# Side-chain swaps in a minibinder against a bacterial nitrogen regulatory protein

The target, a bacterial nitrogen regulatory protein: MVELAELLSPRRIALDLRPGSRRQLFREIAALVAPDIGVDVERIVDALLEREKLGTTAIGGGIAIPHAKLPELDRMVGAFARLAEPVDFEALDGKPVDLVFVLLAPENASAEHLKALARLARLLRDPALCERLRREQDIKRLHAALTGRAKSQAA

The starting minibinder: MSREELEEMLESFEEFLEEFFGGDGEDVDEREQEVAVDFFWANYSDGKEMNSDIRRLLLRRFREFLASA

All structures and binding outcomes here come from prediction rather than experiment.

## 1. p.Asp46Asn

Binder Asp46 lies in a loop and forms a salt bridge with target Lys69. According to the structural model, p.Asp46Asn leaves binding essentially unaffected relative to the reference, the best design so far, which here is the starting sequence.

Asparagine hydrogen-bonds to the same lysine, suggesting that a neutral partner of similar shape can stand in for the charge. The reference keeps Asp46.

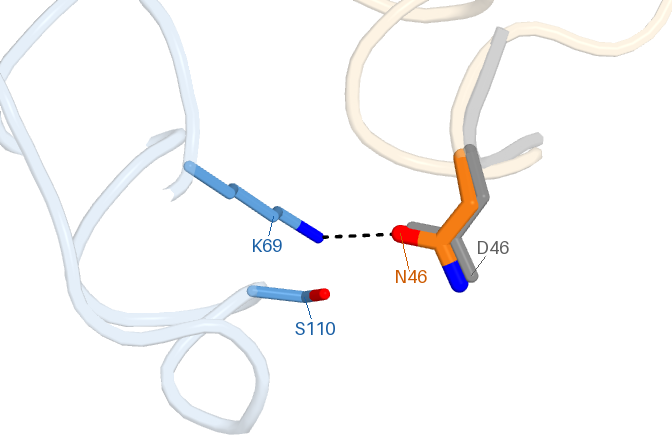
The p.Asp46Asn swap near target Lys69 and Ser110, with the old side chain in gray, the new one in orange and target residues in blue. Dashes in these pictures mark polar contacts in a single prediction; the description keeps to bonds found in a majority of the models.

## 2. p.Glu34Phe

Glu34, on the binder's second helix, rests against Leu92 in a target loop. Predicted binding by the p.Glu34Phe variant resembles that of the reference.

Although phenylalanine might seem a natural partner for leucine, the ring only grazes it and probably buries little extra surface. The swap is not kept.

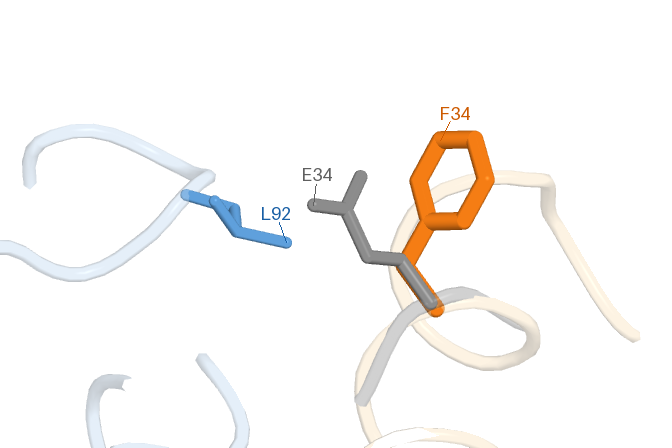
The p.Glu34Phe swap beside target Leu92.

## 3. p.Ala42Glu

Ala42, further along the second helix, packs against target Arg51. Following p.Ala42Glu, the binder is expected to bind more weakly.

Glutamate reaches both Arg51 and Leu54 of the target but forms no salt bridge, and binder Phe20 loses its backbone hydrogen bond to target Arg125. The larger, charged side chain may shift the binder without finding a partner to compensate. Alanine stays.

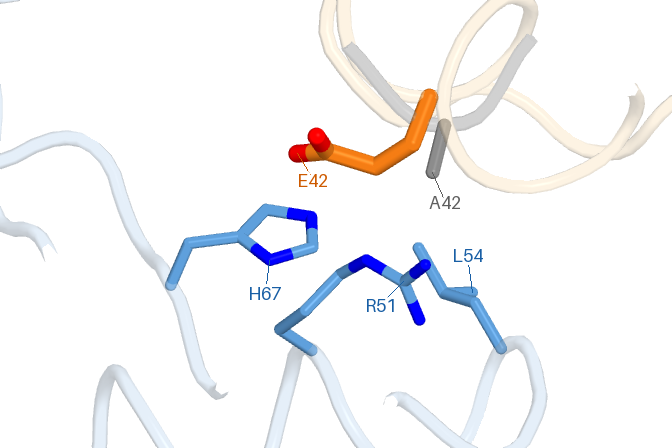
The p.Ala42Glu swap among target Arg51, Leu54 and His67.

## 4. p.Phe16Val

Phe16, on the binder's first helix, lies against Leu114 and Ala118, one turn apart on a target helix. Once p.Phe16Val is introduced, the predicted interaction weakens sharply.

The variant cannot be placed reliably on the target. Valine is hydrophobic but probably too short to cover this patch, and its β-branched shape is less favorable in a helix. Phenylalanine is retained.

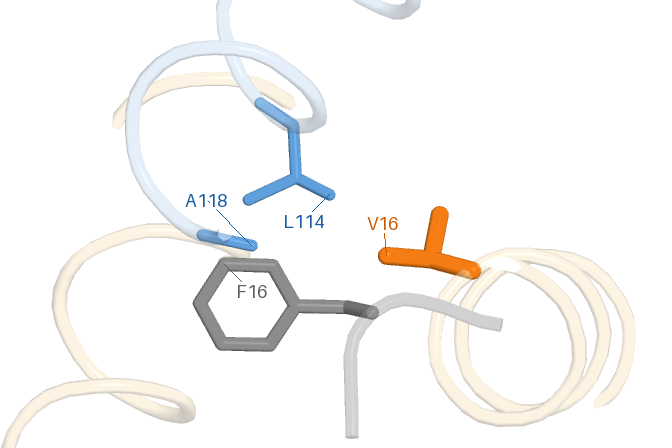
The p.Phe16Val swap opposite target Leu114 and Ala118.

## 5. p.Glu18Ile

Glu18, also on the first helix, only brushes target Arg122. In the structural model, p.Glu18Ile makes no appreciable difference to binding.

Isoleucine has no consistent contact with the target. The position appears too peripheral for either charge or hydrophobicity to matter much, and the reference is unchanged.

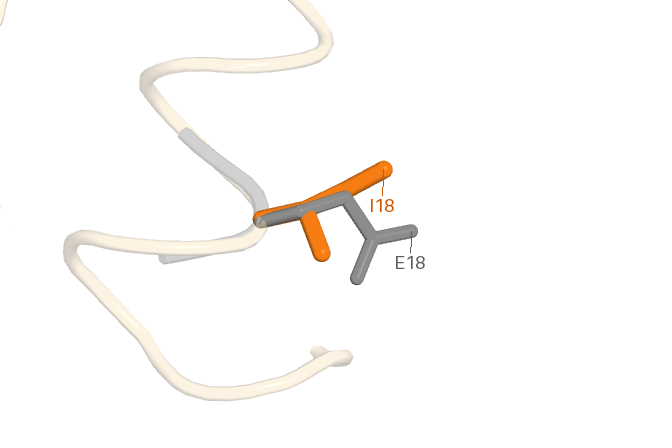
The p.Glu18Ile swap, with no target residue close enough to be drawn.

## 6. p.Phe21Gln

Phe21, at the end of the binder's first helix, packs against target Arg125. Computed binding by the p.Phe21Gln variant is close to that of the reference.

Glutamine makes only glancing contact with target Arg122 and Arg125. Binder Glu32 loses its salt bridge to Arg125, and binder Glu34 leaves target Leu92. However, the neighboring Phe20 now packs against Arg125, which may offset these losses. The swap is not adopted.

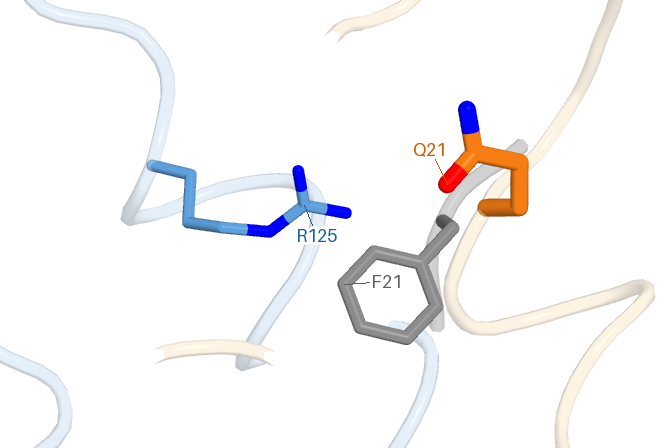
The p.Phe21Gln swap next to target Arg125.

## 7. p.Phe39Met

Phe39 projects from the binder's second helix toward target Thr57, Ile59, Ile65 and His67. Following p.Phe39Met, the binder is predicted to bind more strongly.

Methionine gives up those contacts and packs against target Leu117 instead. The contacts alone do not explain the gain, though a flexible, unbranched side chain may settle into this largely hydrophobic site more easily than a rigid ring. This variant becomes the reference.

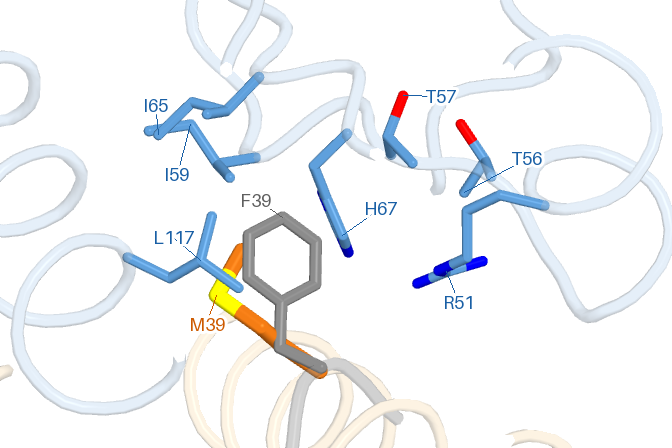
The p.Phe39Met swap surrounded by target residues including Thr57, Ile59, Ile65, His67 and Leu117.

## 8. p.Glu19Lys

In the new reference, Glu19 of the binder's first helix packs against target Ala118 and Arg119. With p.Glu19Lys in place, the modelled interaction weakens severely.

No dependable bound arrangement emerges. This target helix carries Lys115, Arg119 and Arg122, so reversing the charge probably turns attraction into repulsion. The swap is discarded.

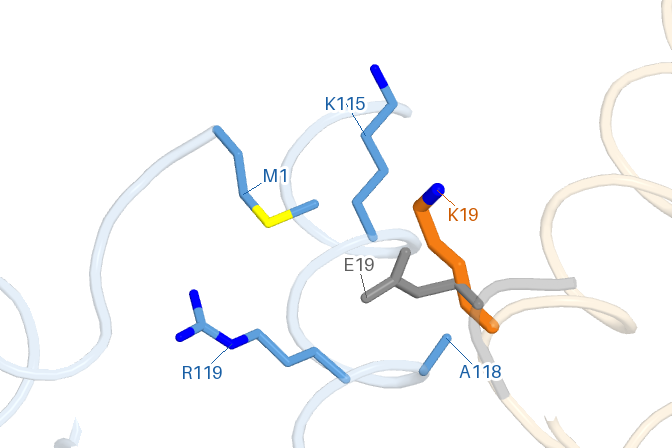
The p.Glu19Lys swap near target Lys115, Ala118 and Arg119.

## 9. p.Phe20Leu

Binder Phe20, on the first helix, covers target Ala118, Ala121 and Arg125, and its backbone hydrogen-bonds to Arg125. According to the structural model, p.Phe20Leu decreases binding.

Leucine still touches both alanines but trades Arg125 for Arg122. Elsewhere, binder Tyr44 loses target Leu114, while binder Ala42 gains contact with target Arg51. Alanines leave room on a helix surface, and leucine probably fills it less well than an aromatic ring. The reference keeps Phe20.

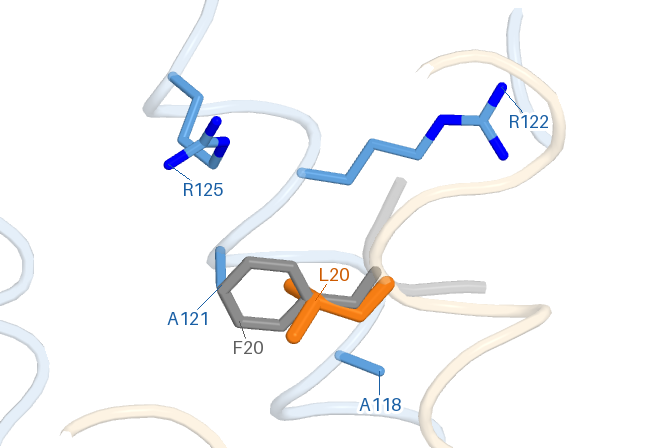
The p.Phe20Leu swap over target Ala118, Ala121, Arg122 and Arg125.

## 10. p.Asp46Thr

The binder's loop residue Asp46 still forms its salt bridge with target Lys69. Predicted binding by the p.Asp46Thr variant trails far behind that of the reference.

Threonine makes no lasting target contact, and a gained contact between binder Ala42 and target Arg51 does not compensate. Since asparagine is tolerated here, lost charge alone is an unlikely explanation. Threonine may lack the reach to engage Lys69, or its branching may distort the loop. Aspartate stays.

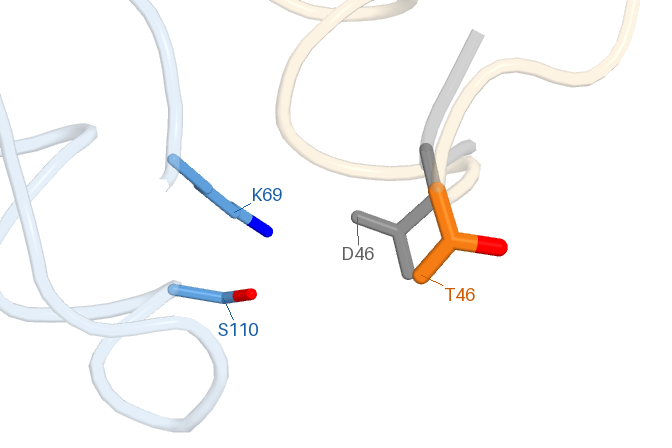
The p.Asp46Thr swap near target Lys69 and Ser110.

## 11. p.Glu19Asp

Binder Glu19 lies against target Ala118 and Arg119 without forming a salt bridge in the reference. After p.Glu19Asp, the binder is expected to hold the target more strongly.

Aspartate packs against target Lys115 and Arg119 and forms salt bridges with both. One fewer methylene group appears to position the carboxylate better between them. Together with the lysine result, this suggests that both charge and its placement matter. The variant, carrying Met39 and Asp19, becomes the reference.

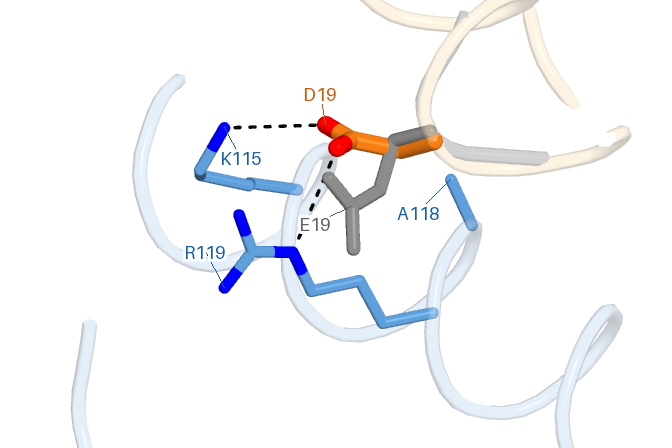
The p.Glu19Asp swap beside target Lys115, Ala118 and Arg119.

## 12. p.Phe16Asn

Binder Phe16 continues to cover target Leu114 and Ala118. Once p.Phe16Asn is introduced, the computed interaction weakens drastically.

As with valine, the model finds no convincing way to dock the binder. A small polar replacement and a small nonpolar one thus fare alike, suggesting that this patch needs hydrophobic bulk. Phenylalanine remains.

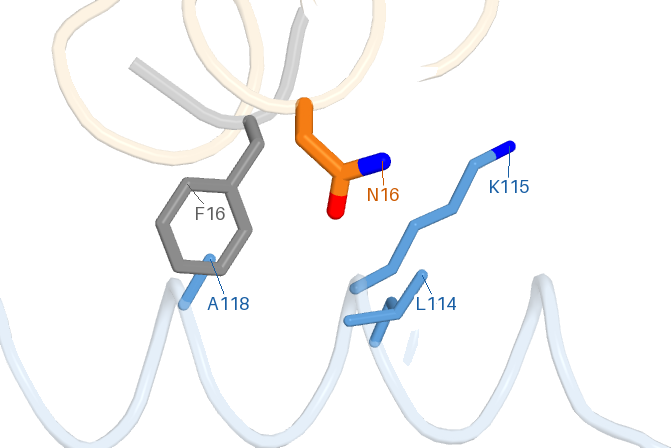
The p.Phe16Asn swap facing target Leu114, Lys115 and Ala118.

## 13. p.Glu32Asp

Glu32, on the binder's second helix, forms a salt bridge with target Arg125. The structural model indicates that p.Glu32Asp leaves binding about the same.

Aspartate preserves the bridge, although binder Phe20 loses its backbone hydrogen bond to Arg125 and binder Arg31 separates from target Leu92. The long, flexible arginine can probably accommodate either acid, so shortening the side chain brings no advantage here. The reference keeps Glu32.

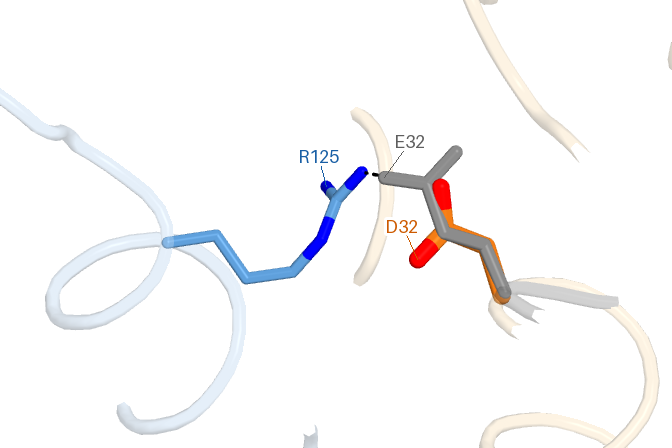
The p.Glu32Asp swap opposite target Arg125.

## 14. p.Asn43Ser

Asn43, late in the binder's second helix, hydrogen-bonds to target His67 and packs against target Leu114. Modelled binding by the p.Asn43Ser variant falls short of that of the reference.

Serine keeps the Leu114 contact and has a backbone hydrogen bond to target Lys69, but the bond to His67 disappears. Its short hydroxyl side chain probably cannot span the gap that the amide bridges. Asparagine is retained.

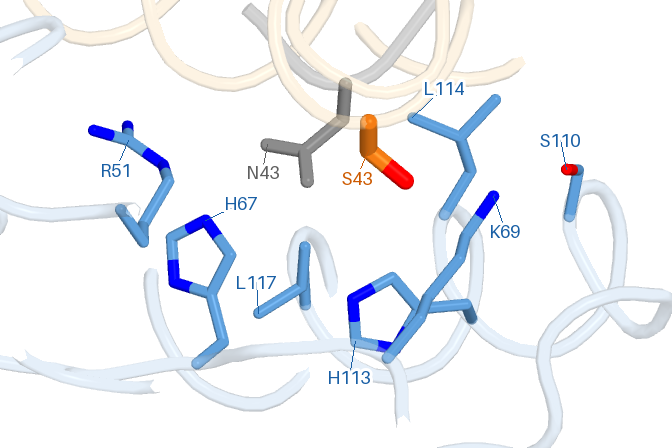
The p.Asn43Ser swap among target residues including His67, Lys69, His113 and Leu114.

## 15. p.Phe20Gln

Binder Phe20 still packs against target Ala118, Ala121 and Arg125, with a backbone hydrogen bond to the arginine. Following p.Phe20Gln, the binder is predicted to bind much more weakly.

Glutamine touches both alanines and hydrogen-bonds to Arg125. Binder Asp19 and Gly22 gain backbone hydrogen bonds to target Arg122, while Asp19 loses its packing against target Arg119, and binder Val35 replaces Glu34 against target Leu92. The added hydrogen bonds apparently cannot pay for putting a polar amide on a nonpolar patch. The swap is dropped.

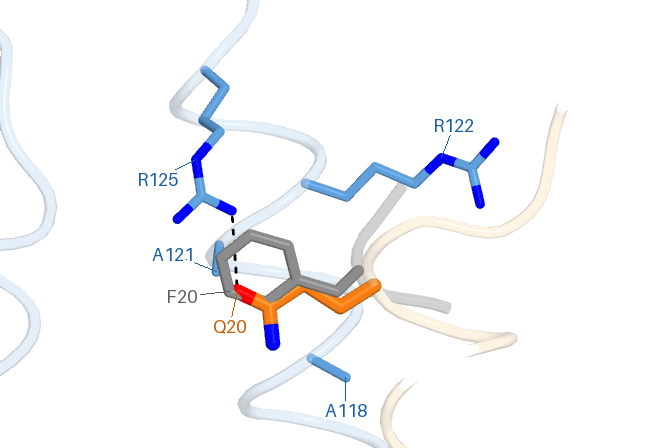
The p.Phe20Gln swap against target Ala118, Ala121, Arg122 and Arg125.

## 16. p.Phe20Trp

The reference again supplies Phe20, lying across target Ala118 and Ala121 and engaging Arg125. Once p.Phe20Trp is introduced, the predicted interaction strengthens.

Tryptophan gives up Arg125 but keeps both alanines and extends to Ile59 in a target loop. Binder Val35 gains target Leu92, and binder Met39 moves from target Leu117 to His67. The order of tryptophan, phenylalanine, leucine and glutamine, from best to worst, suggests that this site rewards a broad hydrophobic surface. This variant becomes the reference.

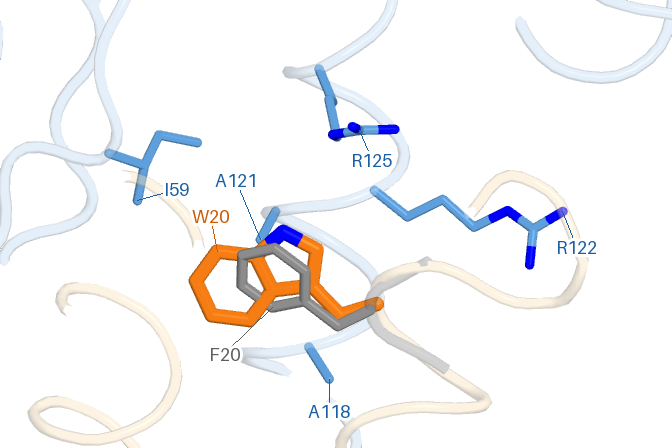
The p.Phe20Trp swap near target Ile59, Ala118, Ala121, Arg122 and Arg125.

## 17. p.Arg31Ile

Arg31, early in the binder's second helix, packs against the target loop residues Leu92 and Asp93. According to the structural model, p.Arg31Ile leaves binding largely unaltered.

Isoleucine touches the same pair, suggesting that arginine contributes mainly through its aliphatic stem. Binder Asn43 loses a hydrogen bond to target His113 at no evident cost. The reference keeps Arg31.

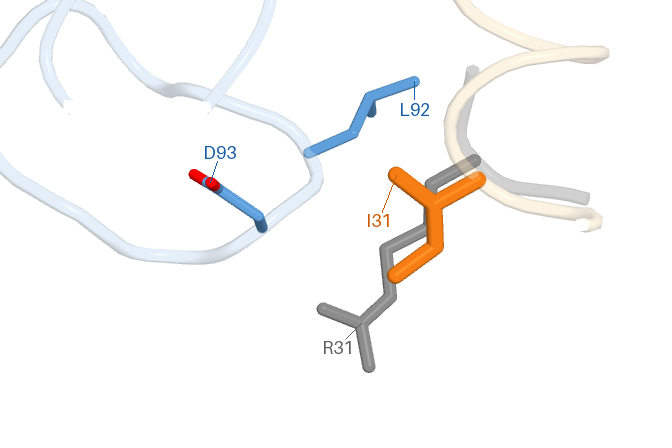
The p.Arg31Ile swap beside target Leu92 and Asp93.

## 18. p.Ser68Ala

Ser68, on the binder's third helix, has no regular contact with the target. Computed binding by the p.Ser68Ala variant is on a par with that of the reference.

Alanine likewise stays clear of the interface, which probably explains the result. The hydrogen bond from binder Asn43 to target His113 again disappears without apparent penalty. The swap is not carried forward.

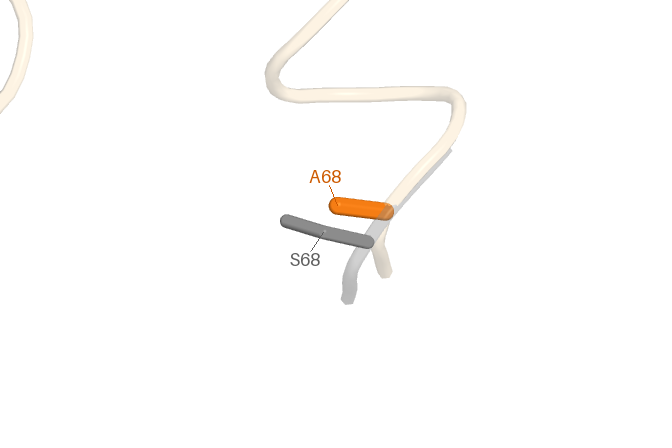
The p.Ser68Ala swap, with no target residue near enough to be shown.

## What the predictions favor

The best design is variant 16, p.Glu19Asp + p.Phe20Trp + p.Phe39Met. Its interface is modelled with confidence, and its predicted binding is far better than that of the starting design.

Its sequence: MSREELEEMLESFEEFLEDWFGGDGEDVDEREQEVAVDMFWANYSDGKEMNSDIRRLLLRRFREFLASA

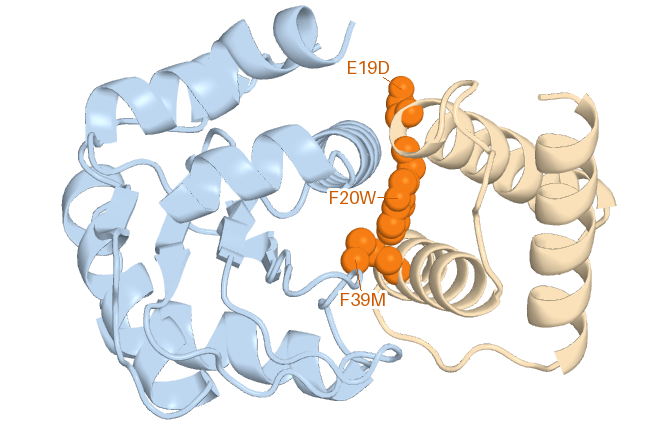
The final complex, with the target in pale blue, the binder in pale orange and the side chains that differ from the start as orange spheres.

The predictions favor large hydrophobic side chains against the target helix bearing Leu114, Ala118 and Ala121. Phenylalanine suits binder position 16, and tryptophan at 20 also reaches target Ile59. On the binder's second helix, flexible methionine is preferred to phenylalanine at 39, near target His67.

Around this core, the models favor well-placed polar groups: aspartate at binder position 19 for target Lys115 and Arg119, asparagine at 43 for target His67, and aspartate or asparagine at 46 for target Lys69. Either acid at 32 pairs with target Arg125. Binder positions 18, 21, 31, 34 and 68 tolerate the one swap tried at each, without predicted gain.

The changes to avoid, on these predictions, are smaller or polar residues at binder positions 16 and 20, a positive charge at 19, glutamate in place of the small Ala42, serine at 43 and threonine at 46.